Client: The target is UPF0311 protein HNR25_004484, from Actinomycetes: MPLTLEYAFTVTVELGEPREVGTTYAGFRRVIPIAGGTVDGPALTGEVLPGGADWNLVRPDGAVHVWARYEIRSADGAVITVVNEGLADPAGPPGGGAARACPTHPVFEVPEGGPTWLNTAFFAGRLSLPTEPGDPVAVDVHRILAQ

The starting antibody Fv is: VH: DVQLQESGPSLVKPSQTLSLTCSVTGDSITSRIRSWIRKFPGNRLEYMGFVTRTGDTYYNPSLKSRISITRDTSKNQYYLDLNSVTTEDTATYYCANMRGTYWGQGTLVTVSA VL: DIVLTQSPATLSVTPGNSVSLSCRASQSIENLLHWYQQKSHESPRLLIKYAKTLASGIPSRFSGSGSGTDFTLSINSVETEDFGMYFCQQHYTPHGTFGGGTKLEIK

Backbone model:
Amino acid sequence: MPLTLEYAFTVTVELGEPREVGTTYAGFRRVIPIAGGTVDGPALTGEVLPGGADWNLVRPDGAVHVWARYEIRSADGAVITVVNEGLADPAGPPGGGAARACPTHPVFEVPEGGPTWLNTAFFAGRLSLPTEPGDPVAVDVHRILAQ
Amino acid sequence: DVQLQESGPSLVKPSQTLSLTCSVTGDSITSRIRSWIRKFPGNRLEYMGFVTRTGDTYYNPSLKSRISITRDTSKNQYYLDLNSVTTEDTATYYCANMRGTYWGQGTLVTVSA
Amino acid sequence: DIVLTQSPATLSVTPGNSVSLSCRASQSIENLLHWYQQKSHESPRLLIKYAKTLASGIPSRFSGSGSGTDFTLSINSVETEDFGMYFCQQHYTPHGTFGGGTKLEIK
């Protein structure tokens, strides 16, 4: 049976001004602050808390590695830690065109009393760049089902 | 002060496409997930589907190839199209946000020859 | 498909008494169960979200309990404005589903 995806919620992430580290032995490093945002979906609603960042890397082969750590607060008040890792191919999809989205794997750490099912479900995300400059980045989060 | 208002025909013939509009005021159409729900005679509710903030659509499997939900951000409206209707599609149609805190007043659509 | 079975279909009560309404899911839906009230000629109104959390503006005589497959809506000291239809809704699956409803009526 193939894996299936079941939409759970979208995280919209407001970004701050990048802090450029520049070229290192690992590639071109920048740290992109997370200033806030929202969570909306059938399985979760809430807000993105400021204070996290994406430790973004343009690798020497040109691939863009996303590694973001931040917190969200669910509508019922739980504070949840998120780590979202993804990889964008600089060549984009076959046949041309720059990638406007990349796959990610978000992981959640939820306290007792919160939506603890997030601790044991396995997720895939689609990170999409905004259509208008200055708009938030979106991450569409799906449960991965192996049934 | 968010408001949702359904509009469209109150009578549709069998085999035609039922088309409804939800006009949203006091809120941007892309700030929330937008949904359609209907109530049949006899007080049964059915969740028809929704469009996400990024524009993806999710539909009730019972309606799958017949339903389309779209939006027009420039008009701050979203739409329901239901193809190939039968008398069993006679219902009051509501637009609402995902969590159900904002609802339109509902519009009765009768499917009759 | 997830089926929500509400019972009883009709519940007659004298104002001032307390009642409980049941919603049972055909599989675990965690806490992703919501309760709505619908009075005649009105749109549905959200009462309880995530099984237990009272929606904004809803009187404290309403409460929700349960998780997994068995859920209860309780109304302590029913008032005359509480008569009408009550629906549970799951959103564990993206499209969601509603239960068949319970009619609360005056005895």
């Amino acid at each position: 049976m193939p894996l299936t995806l079941e939409y759970a919620f979208t995280v919209t992430v407001e970004l701050g001004e990048p802090r450029e580290v520049g070229t290192t032995y690992a590639g071109f490093r920048r740290v992109i602050p997370i200033a806030g945002g929202t969570v909306d979906g059938p399985a979760l609603t809430g807000e993105v808390l400021p204070g996290g960042a994406d430790w973004n890397l343009v690798r020497p082969d040109g691939a863009v590695h996303v590694w973001a750590r931040y917190e969200i607060r669910s509508a019922d008040g739980a504070v949840i830690t998120v780590v979202n890792e993804g990889l964008a191919d600089p060549a984009g999809p076959p046949g041309g065109g720059a990638a406007r989205a990349c796959p990610t794997h978000p992981v959640f750490e939820v306290p007792e009393g919160g939506p603890t099912w997030l601790n044991t479900a396995f997720f895939a995300g689609r990170l999409s760049l905004p259509t208008e400059p200055g708009d938030p980045v979106a991450v569409d989060v799906h449960r991965i089902l192996a049934q | 002060d968010v408001q949702l208002q359904e509009s469209g025909p109150s009578l549709v013939k069998p085999s035609q496409t039922l088309s409804l509009t939800c006009s949203v005021t006091g809120d941007s159409i892309t700030s929330r997930i937008r949904s359609w729900i209907r109530k049949f005679p006899g007080n049964r509710l059915e969740y028809m589907g929704f469009v996400t903030r990024t524009g993806d659509t999710y539909y009730n499997p019972s309606l799958k190839s017949r339903i389309s939900i779209t939006r027009d951000t420039s008009k701050n409206q979203y739409y329901l199209d239901l193809n190939s209707v039968t008398t069993e599609d006679t219902a009051t149609y509501y637009c609402a946000n995902m969590r159900g805190t904002y609802w339109g007043q509902g519009t009765l659509v009768t499917v009759s020859a | 498909d997830i089926v929500l079975t509400q019972s009883p279909a009709t519940l007659s009560v004298t104002p001032g008494n307390s009642v409980s309404l049941s919603c049972r899911a055909s599989q675990s839906i965690e806490n992703l169960l919501h309760w709505y009230q619908q009075k005649s000629h009105e749109s549905p109104r959200l009462l309880i979200k995530y099984a237990k959390t009272l929606a904004s503006g809803i009187p404290s005589r309403f409460s929700g309990s349960g998780s997994g497959t068995d859920f209860t809506l309780s109304i302590n000291s029913v008032e005359t404005e509480d008569f009408g239809m009550y629906f549970c809704q799951q959103h564990y699956t993206p499209h969601g589903t509603f239960g068949g409803g319970t009619k609360l009526e005056i005895k």

Consultant: All structures and effects on binding here are computed predictions, not measurements.

Client: Numbering the antibody's heavy (HC) and light (LC) chains each sequentially, what does threonine in place of LC Pro94 do?

Consultant: Predicted binding is about the same, so the starting design remains our template. Proline rests against target Glu6. Threonine instead hydrogen-bonds to target Tyr7's backbone while LC Thr93 takes over Glu6, apparently an even trade.

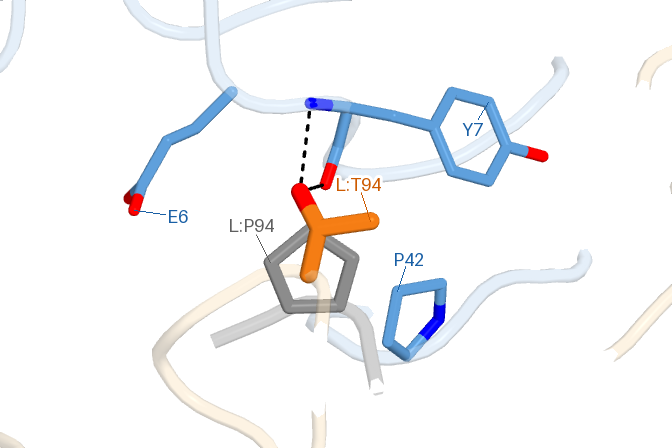
Threonine (orange) in place of LC Pro94 (gray), with target Glu6, Tyr7 and Pro42 (blue). In every panel, a dashed line is a polar contact in that particular model; the text goes by what most predictions agree on, which may be fewer bonds.

Client: And methionine in place of LC Pro94?

Consultant: The modelled interaction gets weaker. Methionine lies against target Glu6 just as proline does, so the contacts don't explain the loss.

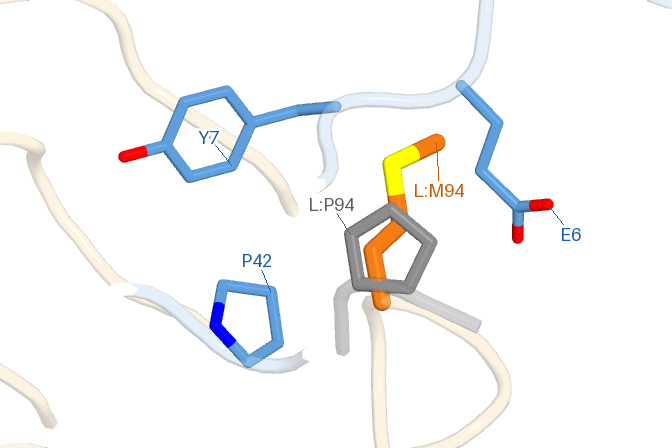
Methionine in place of LC Pro94, with target Glu6 and Tyr7.

Client: What about asparagine in place of HC Asp56 and leucine in place of HC Tyr58?

Consultant: They are predicted to impair binding severely, leaving no reliable placement. In the template, Asp56 forms a salt bridge with target Arg126, while Tyr58 meets target Tyr7 and hydrogen-bonds to His142. Losing either the charge or the ring could be responsible.

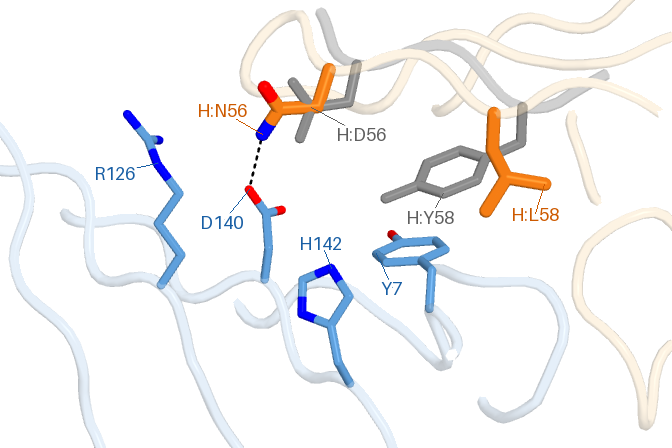
Asparagine and leucine in place of HC Asp56 and Tyr58, with target Tyr7, Arg126 and His142.

Client: Asparagine in place of HC Arg32, with glutamate in place of HC Tyr58?

Consultant: That is predicted to diminish binding. Position 32 only grazes target Asp40 either way. Glutamate still reaches target Tyr7 but lacks the bond to His142, and hydrogen bonds elsewhere to target Asp40 and Pro42 disappear. Neither edit can be blamed alone.

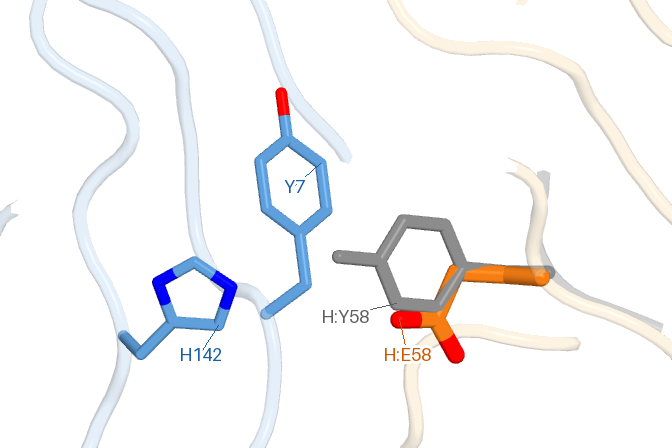
Glutamate in place of HC Tyr58, with target Tyr7 and His142.

Client: Serine in place of HC Asp56, and threonine in place of HC Arg99?

Consultant: The modelled interaction weakens. Serine gives up the salt bridge to target Arg126, and the short threonine loses arginine's hydrogen bonds to the target backbone at Gly41 and Pro42. HC Ile33's backbone bond to target Asp40 also goes.

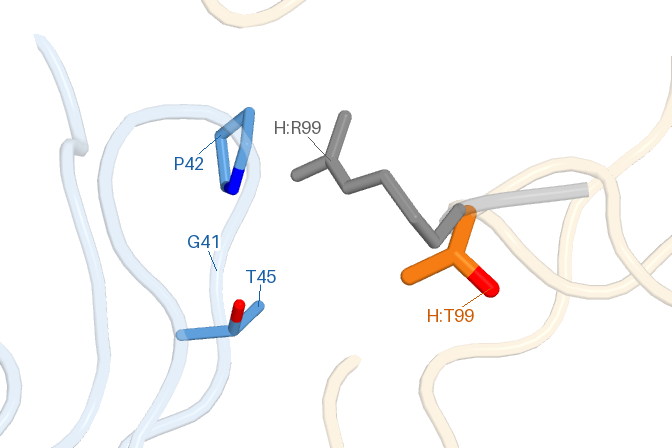
Threonine in place of HC Arg99, with target Gly41, Pro42 and Thr45.

Client: Valine in place of HC Met98, and alanine in place of HC Arg99?

Consultant: This variant is predicted to boost binding and becomes the template. Methionine touches target Pro42, whereas valine covers Gly41 as well. Alanine hardly reaches the target, so arginine's hydrogen bonds appear dispensable. Compact nonpolar residues may suit this target loop, though the credit belongs to the pair.

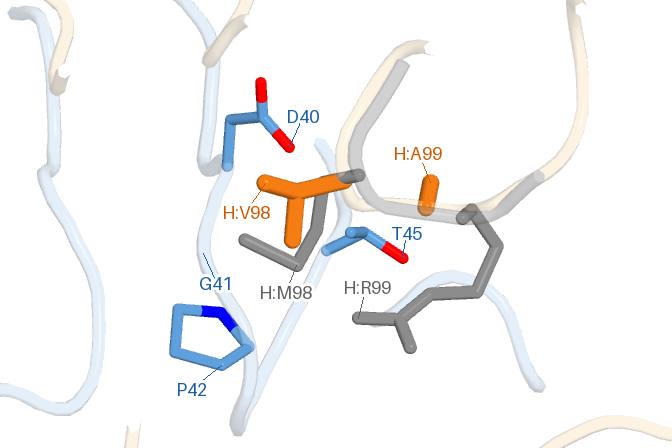
Valine and alanine in place of HC Met98 and Arg99, with target Gly41 and Pro42.

Client: How does arginine in place of HC Tyr58 fare?

Consultant: The modelled interaction gets far weaker, and the complex becomes uncertain. Tyrosine's ring lies against target Tyr7, and a flexible, charged side chain is probably a poor substitute.

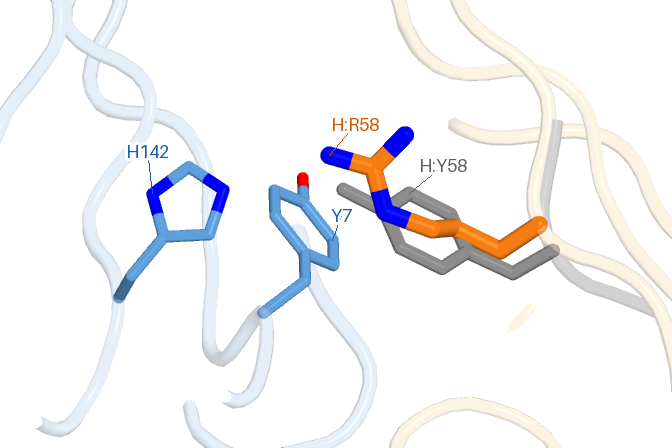
Arginine in place of HC Tyr58, with target Tyr7 and His142.

Client: Glutamate in place of HC Phe50, plus serine in place of HC Tyr58?

Consultant: Predicted binding is greatly diminished, with no dependable arrangement to inspect. Phe50 sits against target Tyr7 and Pro42, so the pair removes both heavy-chain rings from Tyr7, probably dismantling a hydrophobic core.

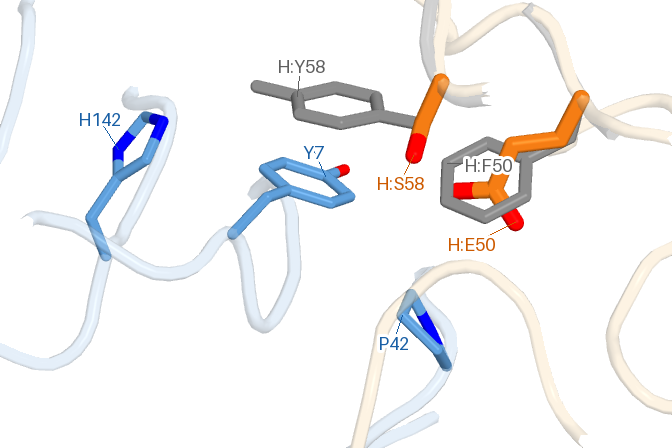
Glutamate and serine in place of HC Phe50 and Tyr58, overlaid on the template's pose with target Tyr7 and Pro42.

Client: Asparagine in place of HC Arg53, and tyrosine in place of LC Glu30?

Consultant: Predicted binding holds steady, and the template stays. Arginine's hydrogen bonds to target Thr12 and Thr38 give way to asparagine touching Thr10. Tyrosine, like glutamate, meets target Trp117. New contacts from LC Tyr50 and Tyr92 may offset the lost bonds.

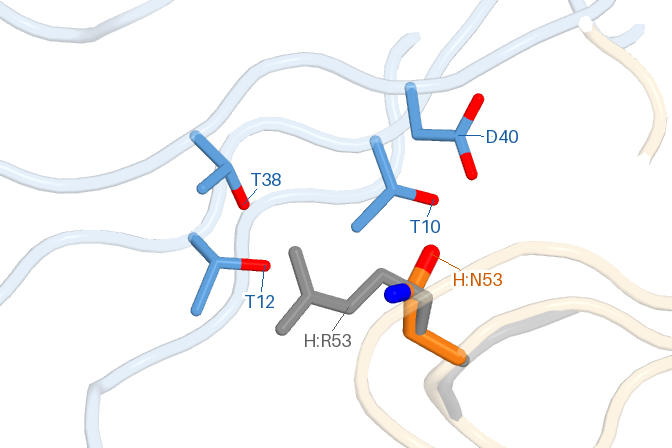
Asparagine in place of HC Arg53, with target Thr10, Thr12 and Thr38.

Client: What of tryptophan in place of LC Tyr50?

Consultant: The modelled interaction is essentially unchanged, so tyrosine stays. Its hydrogen bonding to target Thr45 is exchanged for tryptophan's broader contact across Thr45, Ala75 and Asp76, seemingly of similar value.

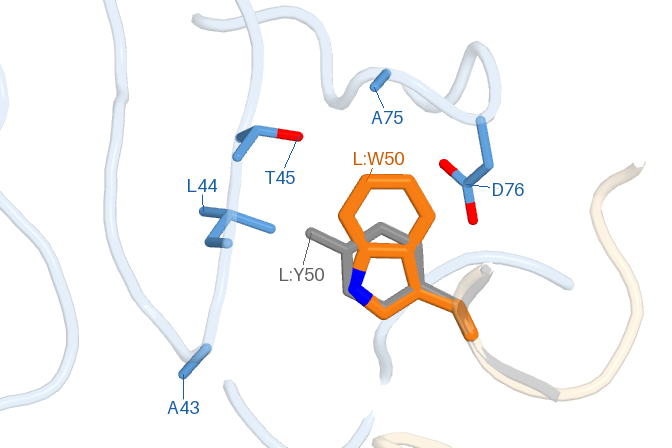
Tryptophan in place of LC Tyr50, with target Thr45, Ala75 and Asp76.

Client: Asparagine in place of HC Phe50, with proline in place of HC Asp56?

Consultant: They are predicted to impair binding sharply, and the new contacts are uncertain. Asp56 sits near the similarly charged target Asp140, but any relief from removing it is apparently outweighed. Phenylalanine's contact with target Tyr7 and Pro42 is gone, and proline may distort the antibody loop.

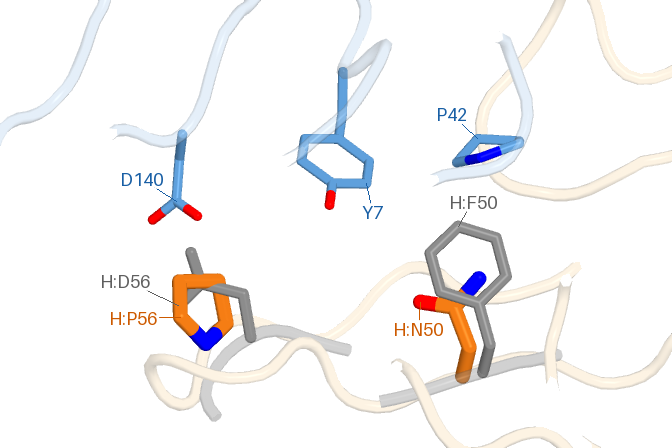
Asparagine and proline in place of HC Phe50 and Asp56, with target Tyr7, Pro42 and Asp140.

Client: And arginine in place of HC Phe50?

Consultant: The modelled interaction gets much weaker, with no trustworthy placement. This edit isolates position 50, suggesting that target Tyr7 and Pro42 want a nonpolar ring beside them rather than a charge.

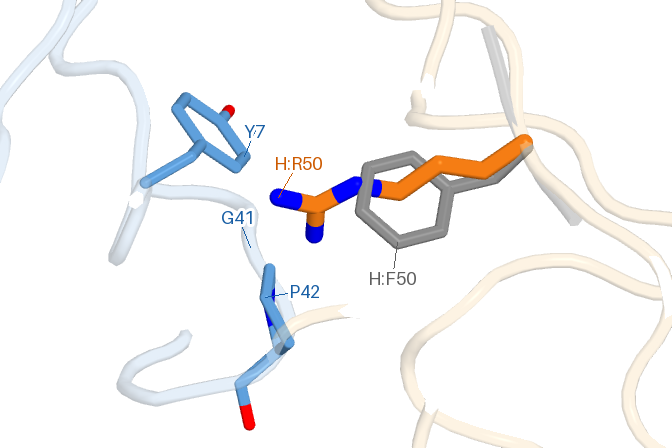
Arginine in place of HC Phe50, overlaid on the template's pose with target Tyr7 and Pro42.

Client: Glycine in place of HC Ile33?

Consultant: It is predicted to improve binding and joins the template. Isoleucine's side-chain contacts with target Tyr7 and Asp40 vanish, but the backbone hydrogen bond to Asp40 survives, and HC Arg53 now settles against that aspartate. Removing bulk may make room for this neighbor.

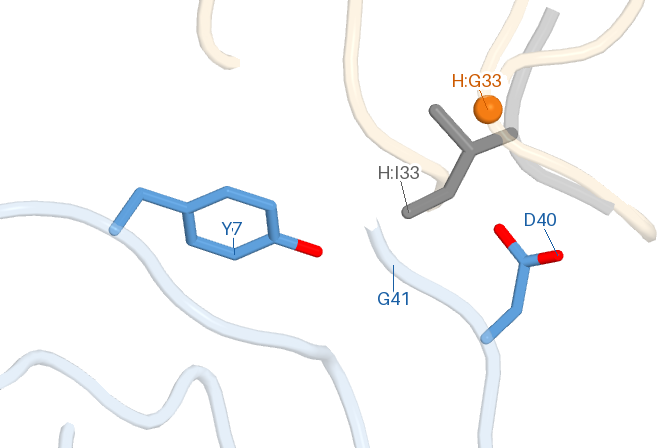
Glycine in place of HC Ile33, with target Tyr7, Asp40 and Gly41.

Client: Serine in place of HC Thr52, alongside tryptophan in place of LC Tyr50?

Consultant: Predicted binding barely moves, and neither edit is kept. Serine preserves the contact with target Tyr7, so threonine's methyl group seems unnecessary. Tryptophan trades hydrogen bonding to target Thr45 for contact with Leu44.

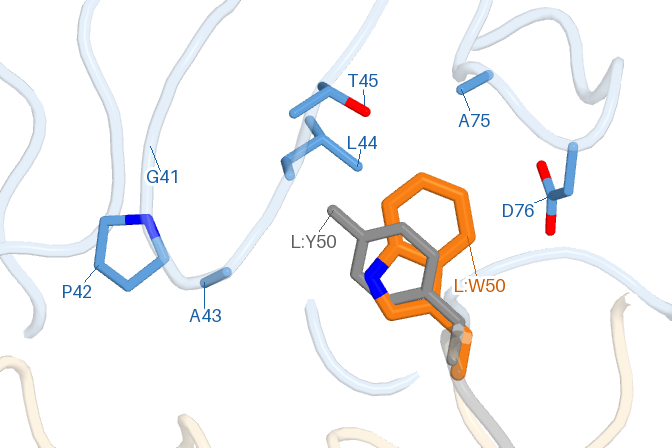
Tryptophan in place of LC Tyr50, with target Leu44 and Thr45.

Client: Valine in place of LC Leu32, and threonine in place of LC Pro94?

Consultant: The modelled interaction gets stronger, and both enter the template. The shorter valine keeps target Ala43 but releases Trp117, which LC Tyr92 now contacts. Threonine again bonds to target Tyr7's backbone, with LC Thr93 taking over target Glu6. Since threonine alone is neutral in the starting design, the gain may depend on valine or on the combination.

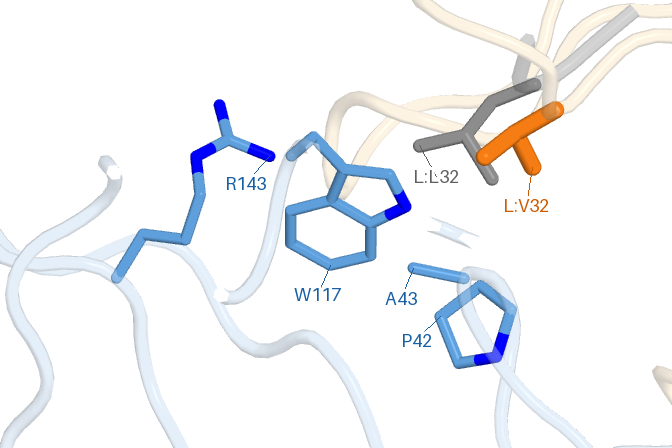
Valine in place of LC Leu32, with target Ala43 and Trp117.

Client: Phenylalanine in place of LC Tyr92?

Consultant: Predicted binding is similar, so the template stands. The backbone hydrogen bond to target Arg143 is lost, but either ring lies against Trp117 and Arg143, suggesting that the ring matters more than the hydroxyl.

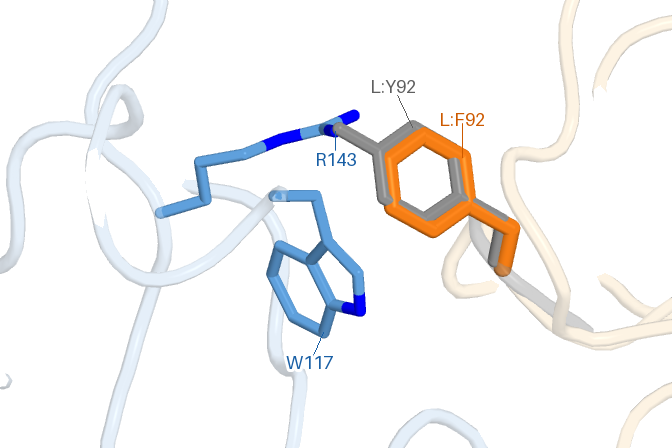
Phenylalanine in place of LC Tyr92, with target Trp117 and Arg143.

Client: Leucine in place of LC Glu30, and glutamate in place of LC Tyr92?

Consultant: This variant is predicted to diminish binding. Leucine keeps the contact with target Trp117. Glutamate gains a salt bridge to target Arg143 but loses tyrosine's packing, and LC Tyr50 loses its bond to target Thr45's side chain. The new contacts apparently fail to compensate, though neither edit is isolated.

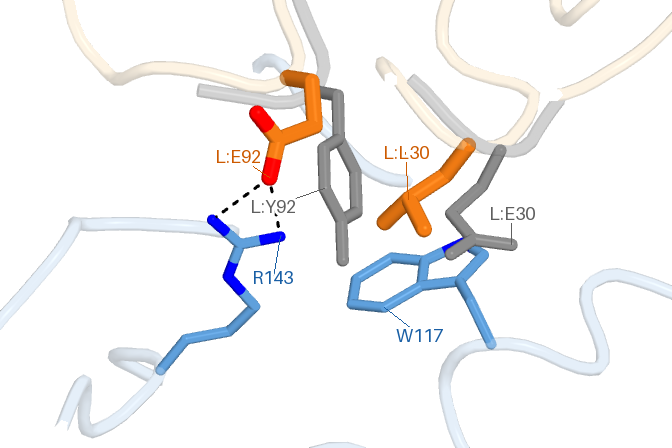
Leucine and glutamate in place of LC Glu30 and Tyr92, with target Trp117 and Arg143.

Client: Which design is best overall?

Consultant: The one carrying HC Gly33, Val98 and Ala99 with LC Val32 and Thr94. Its modelled interaction is far stronger than the starting design's, and its interface is predicted with confidence: VH: DVQLQESGPSLVKPSQTLSLTCSVTGDSITSRGRSWIRKFPGNRLEYMGFVTRTGDTYYNPSLKSRISITRDTSKNQYYLDLNSVTTEDTATYYCANVAGTYWGQGTLVTVSA VL: DIVLTQSPATLSVTPGNSVSLSCRASQSIENVLHWYQQKSHESPRLLIKYAKTLASGIPSRFSGSGSGTDFTLSINSVETEDFGMYFCQQHYTTHGTFGGGTKLEIK

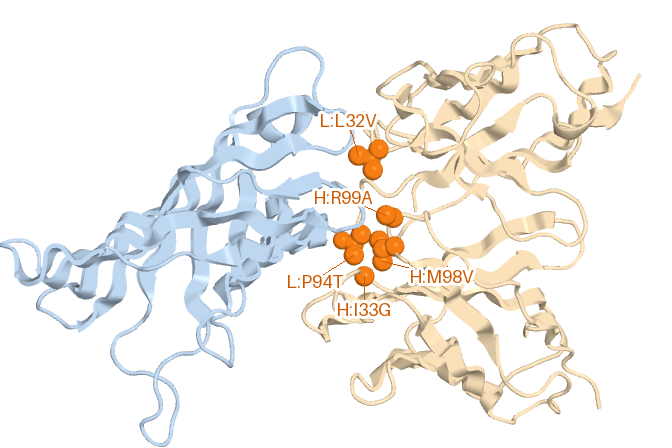
The final complex, with the target pale blue, the binder pale orange and changed side chains as orange spheres.

Client: What does this target want from a binder?

Consultant: Above all, the predictions favor aromatic rings at HC 50 and 58 against target Tyr7. They favor small residues at HC 33, 98 and 99 near target Asp40 to Pro42, and valine at LC 32 together with threonine at LC 94. Aromatics also suit LC 50, near target Thr45, and LC 92, against target Trp117 and Arg143, with some freedom in the choice of ring. They argue against methionine at LC 94 and against trading the rings at HC 50, HC 58 or probably LC 92 for charges, even when a salt bridge is on offer.